# Side-chain replacements in a minibinder against an OGFr domain protein

Our target was the opioid growth factor receptor (OGFr) conserved domain-containing protein from Pseudomonadota.

Target sequence: MASAKDLIRNYLGYDGMDHRQRTLAQSLAWDDDALESTHDFIQWWFPLPEPSAYNGHSPVASLAEFDELANDEVVRGGVERALRRILSFYGLRQQASGRIEKSSDWDSRSQNWAFRQNHNDLRMTRILKSLCLLGYRAQAQRLFVILEEVIQQTREPCDQVPLRYWREALSIPS

Starting minibinder: MSVREILRENEKELVKMSRDELIEFAKEIIKENPELKTIEKATELVALLLMIYLLGEADTPTDEAIEKEAKEIAEEILKELQ

This is the structural model for those sequences.
């Protein structure tokens, strides 16, 4: 029986399948409507060492196993592809400098998430934590910078509560 | 006072509350604010509190799942406050 670490490793780096018989490549090719409406892929793109109450098939590896995954260059390539796609989904992109900024599609792609609290705020906490554990802490920090800038400009103060939790996500030990 | 304003004013206290503590907080708020004693307003309050809890847990339900669970909790709260 494959371990959760082996499942994550194979999925992110070696064309393995998730619990629904989908590969990373298949879900990377989904359009925005599919990414928005599908709720059991994000735990495979951005795994955590904690179980999900809402997806019992979420692969759960230990912190020590995350250290091993973060040192596998092929797995890291999969993480980078997932990050690029999720940034695009939110109307963001990463520059060669490493800075994350609004993309040319910002106006259309920001409408679902940038202006009020919504379920994508929960996805952001997971994304930030998982990036930190998988060796992409610098990218998680840069993502938080643009999230903070956006939320402070677009949301009423009462809808800015997620910022505290996103900032705390960056403190996860790795 | 709106649900959103109440949450903003209590943000620091809401950090690190367990799910049960957030439900008890919702009960107290509804008790103290009779205009929230409708299923619509109570559900709105509970849904936002569940979001706060879930932000800390990094769990990712749909908006529909959150709304459904919030309505069930709000119904129990309103029944208890009759």
């Amino acid at each position: 029986m494959a371990s959760a670490k082996d499942l994550i490793r194979n999925y992110l780096g070696y064309d393995g399948m998730d619990h629904r018989q989908r590969t990373l490549a298949q879900s990377l090719a989904w359009d925005d409507d599919a990414l928005e409406s599908t709720h059991d892929f994000i735990q495979w793109w951005f795994p955590l060492p904690e179980p999900s109450a809402y997806n019992g098939h979420s692969p759960v590896a230990s912190l020590a196993e995350f250290d091993e995954l973060a040192n596998d260059e092929v797995v890291r390539g999969g993480v980078e592809r997932a990050l690029r796609r999720i940034l695009s989904f939110y109307g963001l992109r990463q520059q060669a400098s490493g800075r994350i900024e609004k993309s040319s599609d910002w106006d259309s792609r920001s409408q679902n998430w940038a202006f009020r609290q919504n379920h994508n705020d929960l996805r952001m906490t997971r994304i930030l934590k998982s990036l930190c554990l998988l060796g992409y802490r610098a990218q998680a920090q840069r993502l938080f910078v643009i999230l903070e800038e956006v939320i402070q400009q677009t949301r009423e103060p009462c809808d800015q509560v997620p910022l505290r939790y996103w900032r705390e996500a960056l403190s996860i030990p790795s | 006072m709106s649900v959103r304003e109440i949450l903003r004013e209590n943000e620091k206290e809401l950090v690190k509350m367990s799910r049960d503590e957030l439900i008890e907080f919702a009960k107290e708020i509804i008790k103290e604010n009779p205009e929230l004693k409708t299923i619509e307003k109570a559900t709105e309050l509970v849904a936002l509190l569940l979001m706060i809890y879930l932000l800390g847990e990094a769990d990712t339900p749909t908006d529909e799942a959150i709304e459904k669970e919030a309505k069930e909790i709000a119904e129990e709260i309103l029944k208890e406050l009759q």

All structures and effects on binding were computed rather than measured.

## K12E+L55S

We began with two replacements. Binder Lys12, in helix 1, only grazed target Arg164, while Leu55, in helix 3, nestled among target Asp121, Leu122, Pro162 and Tyr165.

With K12E+L55S installed, the binder was predicted to be far inferior, and the start remained our baseline. No reliable bound structure emerged. Serine was probably too small and polar for the leucine's site, although the charge reversal could also have contributed.

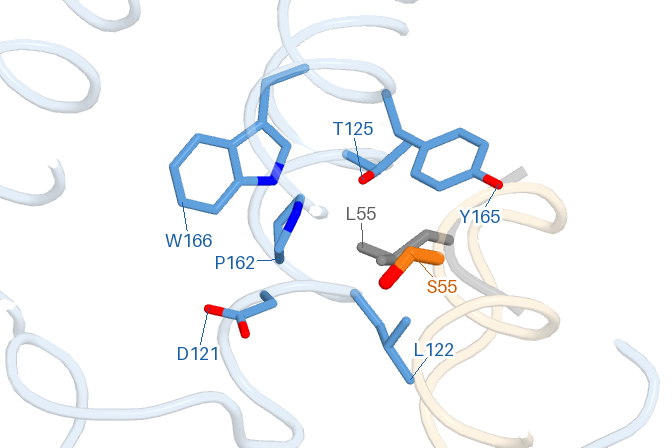
L55S, with the old side chain gray, the new one orange, and target residues including Leu122, Pro162 and Tyr165 blue. In every panel, a dashed line is a polar contact in that particular model; some don't hold up in repeat predictions, and the text doesn't count them.

## R4K+I52V

Binder Arg4, in helix 1, touched target Cys158 near the like-charged Arg116. Binder Ile52, in helix 3, brushed target Val161 and Tyr165.

When R4K+I52V was modeled, the complex was essentially unaffected, so the baseline stood. Lys4 formed a salt bridge with target Asp159, and Val52 stayed marginal. Both conservative replacements apparently preserved what mattered.

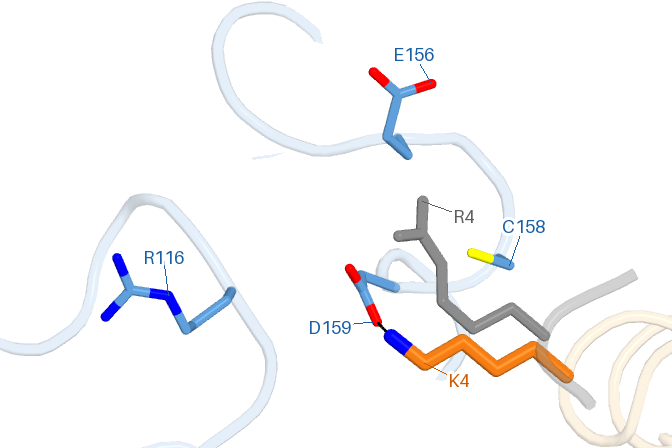
R4K beside target Arg116, Cys158 and Asp159.

## L55N

Next, binder Leu55 alone was replaced, at its seat against target Leu122, Pro162 and Tyr165.

Placed in the baseline, L55N shifted predicted binding very unfavorably and was dropped. The binder could not be positioned with confidence. Asparagine is close to leucine in size, which pointed to polarity as the problem.

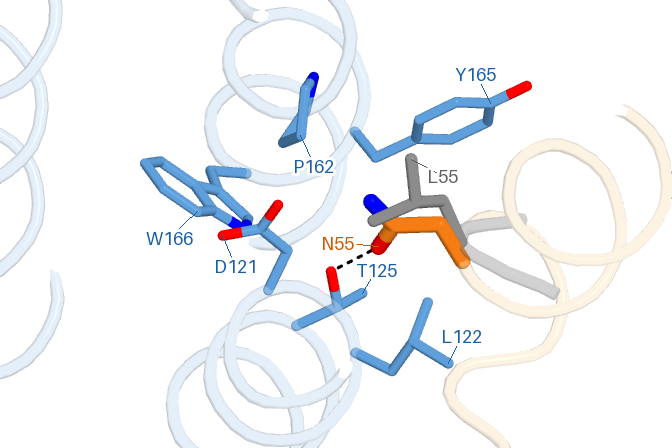
L55N among target Asp121, Leu122, Pro162 and Tyr165.

## L54Y

The neighboring binder residue, Leu54, rested against the target's own Tyr54 and Leu122.

The L54Y design looked like neither a better nor a worse binder in the prediction, and was not kept. The new ring retained contact with target Leu122 but not target Tyr54, which binder Ala65 now touched. This position seemed to have room for a larger residue.

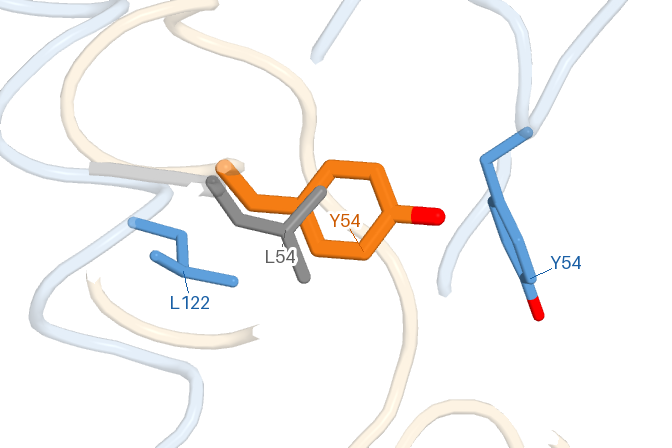
Binder replacement L54Y with target Tyr54 and Leu122.

## E11I+L54V

Binder Glu11, in helix 1, lay against target Val161 and made a salt bridge with Arg164. Binder Leu54, as we saw, spanned target Tyr54 and Leu122.

The predicted verdict on E11I+L54V was reduced affinity, leaving the baseline in place. Ile11 kept only target Val161, and Val54 only target Leu122. Losing Arg164 may have hurt, as may putting two β-branched residues into helices, but we could not separate the replacements.

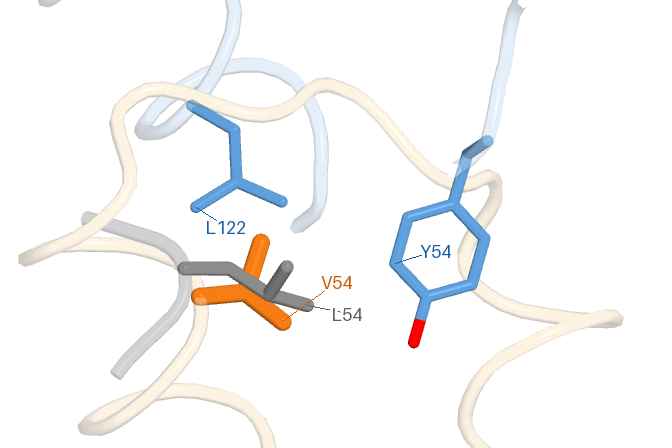
Binder replacement L54V with target Tyr54 and Leu122.

## M51I+L55A

Both replacements here fell in binder helix 3. Met51 touched target Asn118 and Leu122, one turn from where Leu55 met target Leu122, Pro162 and Tyr165.

In the presence of M51I+L55A, modeled binding appeared greatly diminished, and the pair was discarded. There was no trustworthy complex to inspect. Alanine is nonpolar but probably too short to fill the site, though Ile51 may have shared the blame.

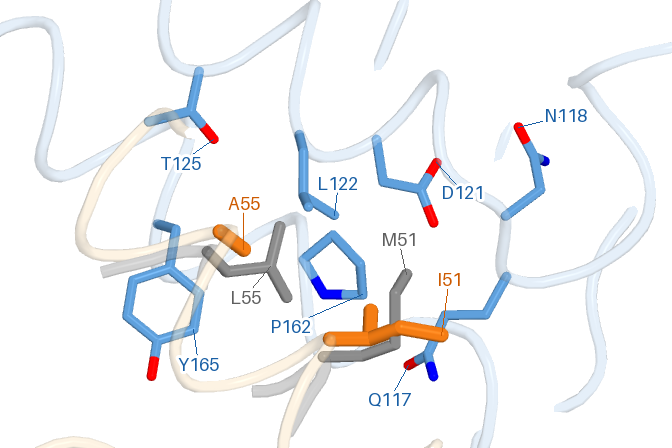
M51I+L55A near target Asn118, Leu122, Pro162 and Tyr165.

## L55Y+D63Y

This design put tyrosines at binder Leu55, in its largely nonpolar site, and at Asp63, in helix 4, which hydrogen-bonded to the backbone of target His119.

With L55Y+D63Y installed, the binder was expected to be much weaker, so the baseline held. No dependable binding arrangement was found. Tyrosine may have been too bulky at position 55, with any loss at position 63 adding to the cost.

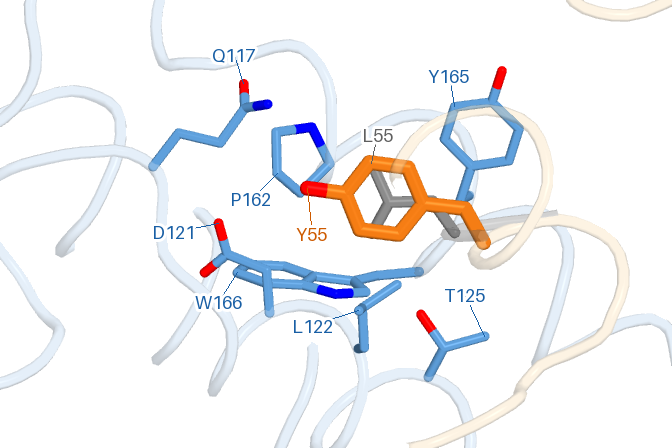
L55Y among target Asp121, Leu122, Pro162 and Tyr165.

## L55Q

Glutamine then took the place of binder Leu55, against target Asp121, Leu122, Pro162 and Tyr165.

When L55Q was modeled, the complex was strongly destabilized, and the replacement was set aside. The binder's placement was again uncertain. A longer, more flexible amide apparently could not stand in for hydrocarbon either.

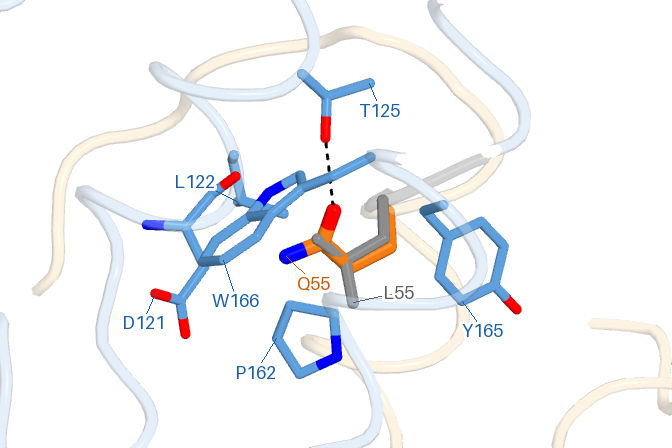
L55Q with target Leu122, Thr125, Pro162 and Tyr165.

## T62S

We turned to the binder loop between helices 3 and 4, where Thr62 leaned on target His39.

Placed in the baseline, T62S shifted predicted binding favorably, and this design became the new baseline. Ser62 still touched His39, so the contacts did not explain the gain. Perhaps shedding a methyl group let the loop settle more comfortably.

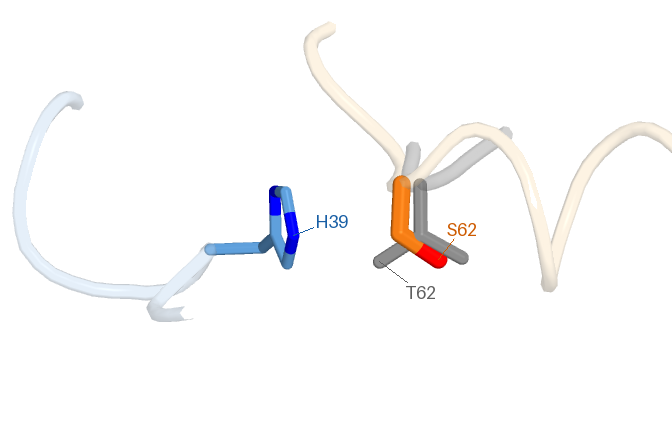
T62S beside target His39.

## D63Y

With Ser62 in place, binder Asp63 was replaced on its own. It had both contacted target His119 and hydrogen-bonded to its backbone.

The D63Y design looked like a worse binder in the prediction and was not retained. Tyr63 merely skimmed His119, and binder Met51 lost target Leu122. New contacts from helix 3 to target Thr125 and Tyr165 did not compensate, suggesting that the aspartate's hydrogen bond mattered.

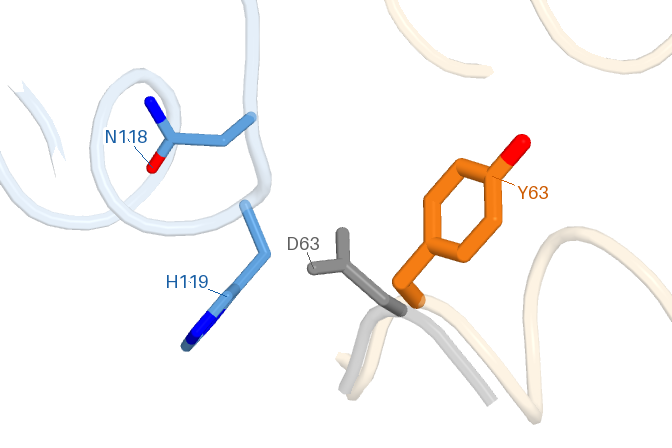
D63Y beside target Asn118 and His119.

## R4N

In this baseline, binder Arg4 touched target Cys158, paired with Asp159 and lay near Arg116.

R4N was computed to be affinity-neutral, and arginine stayed. Asn4 kept only the Cys158 contact. Either the salt bridge was worth little, or relief from repulsion by Arg116 offset its loss.

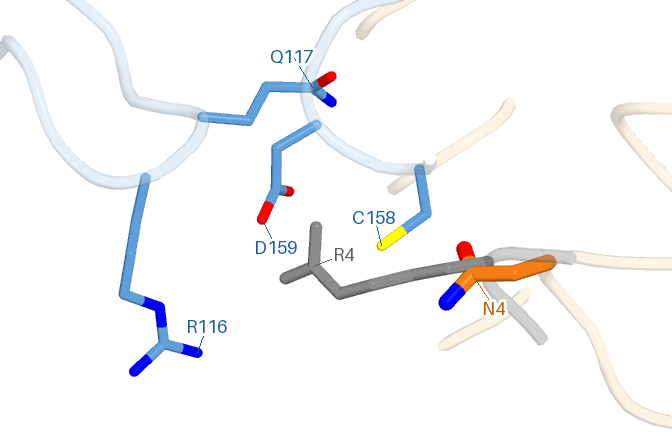
R4N near target Arg116, Cys158 and Asp159.

## E11D+L55K

This design shortened binder Glu11, then resting on target Arg164, and introduced a charge where binder Leu55 met target Asp121, Leu122, Pro162 and Tyr165.

In the presence of E11D+L55K, predicted binding appeared sharply diminished, and neither was kept. No credible bound structure resulted. Burying lysine was the likelier cause, despite the nearby Asp121, given how the other replacements of Leu55 had fared.

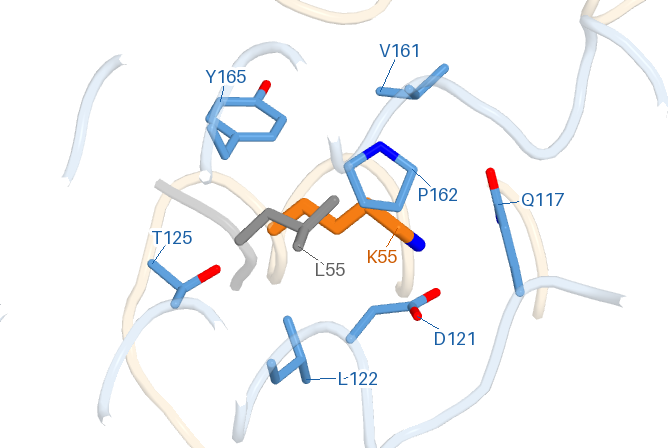
L55K among target Asp121, Leu122, Pro162 and Tyr165.

## R4P+S62N

Binder Arg4 contacted target Cys158 and Asp159, while binder Ser62 lay against target His39.

With R4P+S62N installed, the binder was predicted to be inferior, and the baseline was unchanged. Pro4 kept Cys158 but lost the salt bridge, and Asn62 actually added a hydrogen bond to His39. Proline may have disturbed helix 1, or asparagine may have been too large for the loop. An extra hydrogen bond was no guarantee of a gain.

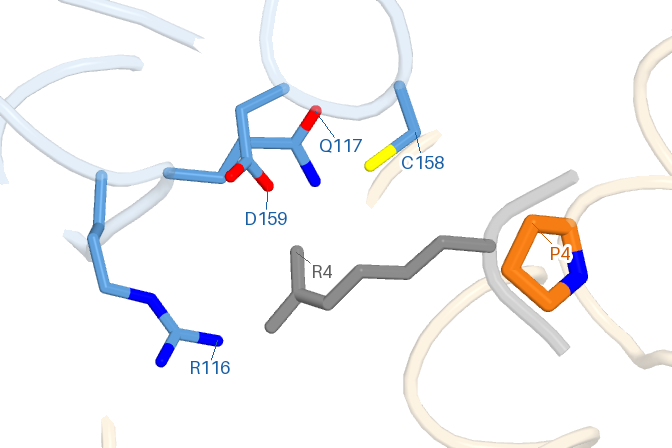
R4P near target Arg116, Cys158 and Asp159.

## P61A+A65E

Binder Pro61, in the loop, touched target Tyr54 and Leu122. Binder Ala65, in helix 4, had no consistent partner on the target.

When P61A+A65E was modeled, the complex was stabilized, and both joined Ser62 in the baseline. Ala61 kept only target Tyr54, and Glu65 now reached that ring, while binder Asp59 lost touch with it. A more flexible loop or the longer side chain at position 65 could have helped; neither replacement was tested alone.

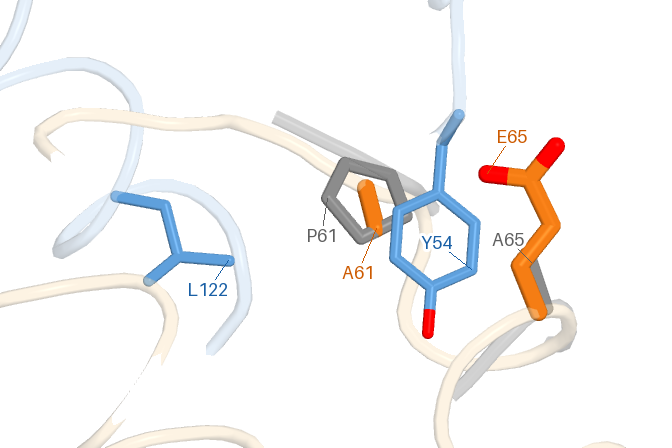
P61A+A65E with target Tyr54 and Leu122.

## R8L

Back in helix 1, binder Arg8 made only glancing contact with target Pro157.

Placed in the baseline, R8L left predicted binding about where it was, and was not adopted. Leu8 sat more fully against Pro157, but this nonpolar contact was probably too peripheral to count.

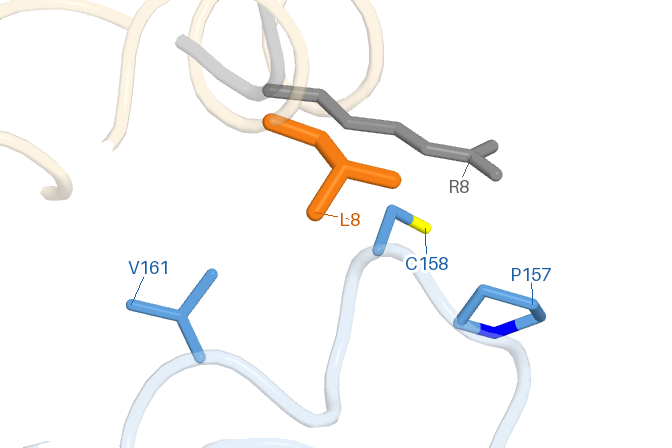
R8L near target Pro157, Cys158 and Val161.

## E11Y

Binder Glu11 formed a salt bridge with target Arg164 in this baseline.

The E11Y design looked neither stronger nor weaker in modeled binding, so glutamate remained. Tyr11 lay against Arg164, as aromatic rings often do with arginine. That contact may have substituted for the charge pair, something Ile11 had not offered.

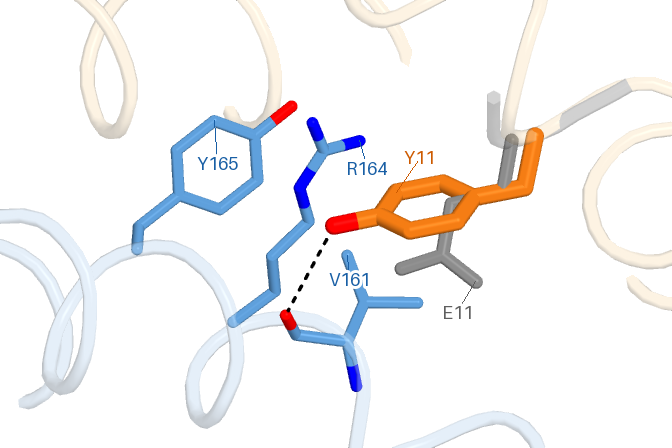
E11Y with target Val161, Arg164 and Tyr165.

## E65L

Leucine next replaced binder Glu65, which rested on target Tyr54.

The computed verdict on E65L was no real change in affinity, and the baseline stood. Leu65 touched the same ring, as did binder Glu69, while binder Thr60 lost target Arg126. Reaching Tyr54 from position 65 seemed not to require a charge.

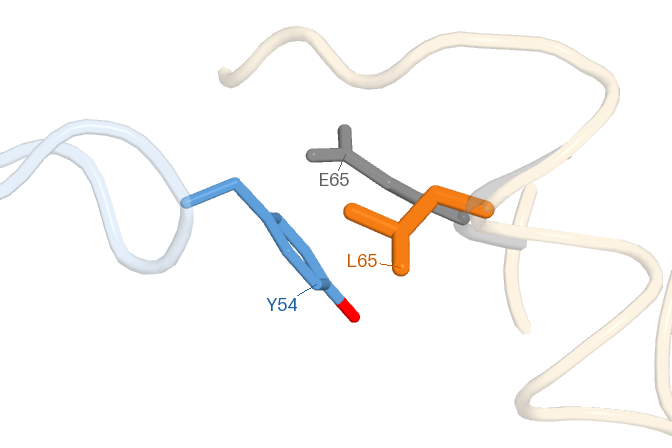
E65L beside target Tyr54.

## S62T+E69I

This design restored threonine at binder Ser62, beside target His39, and replaced binder Glu69, in helix 4, which hydrogen-bonded to target Tyr54.

In the presence of S62T+E69I, predicted binding appeared diminished, and the pair was rejected. Thr62 still met His39. Ile69 touched Tyr54 without a hydrogen bond, and binder Glu65 lost that ring. Threonine had already ranked below serine, so we could not tell whether Ile69 carried a cost of its own.

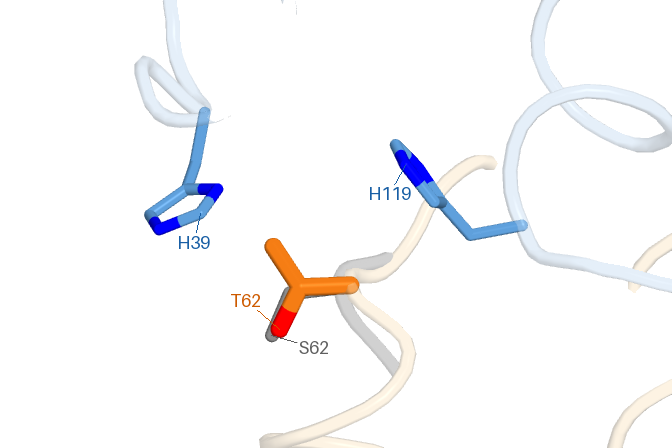
S62T with target His39 and His119.

## What the predictions favored

The best design overall was T62S+P61A+A65E. It was predicted to bind far better than the start, with a confidently modeled interface.

Final sequence: MSVREILRENEKELVKMSRDELIEFAKEIIKENPELKTIEKATELVALLLMIYLLGEADTASDEEIEKEAKEIAEEILKELQ

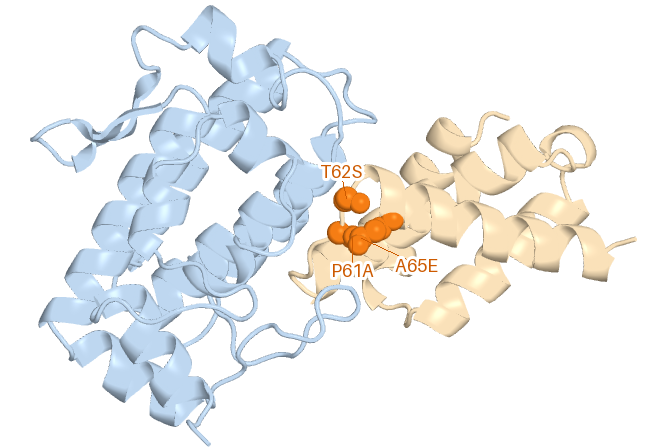
The whole final complex, with the target pale blue, the binder pale orange and the side chains that differ from the start as orange spheres.

So what did this target want? Above all, the predictions favored leucine at binder position 55, against target Asp121, Leu122, Pro162 and Tyr165. Binder Met51 and Leu54 added nonpolar cover over target Leu122, with tyrosine tolerated at position 54.

In and around the loop, they favored a small serine at binder position 62 and aspartate at 63, bonded to the backbone of target His119. Around target Tyr54, they favored binder Ala61 together with glutamate or leucine at 65, while Glu69 supplied a hydrogen bond. Binder Asp59 hydrogen-bonded to target Ser52 and Ala53, and binder Thr60 to target Gln43, but neither was varied.

Binder helix 1 was more forgiving, accepting lysine or asparagine at position 4, leucine at 8, and either glutamate or tyrosine at 11 to engage target Arg164.

The predictions argued most clearly against polar residues at binder position 55, tyrosine at 63 and threonine at 62. Very small, charged or aromatic residues at 55 also looked worth avoiding, although that evidence came only from paired replacements.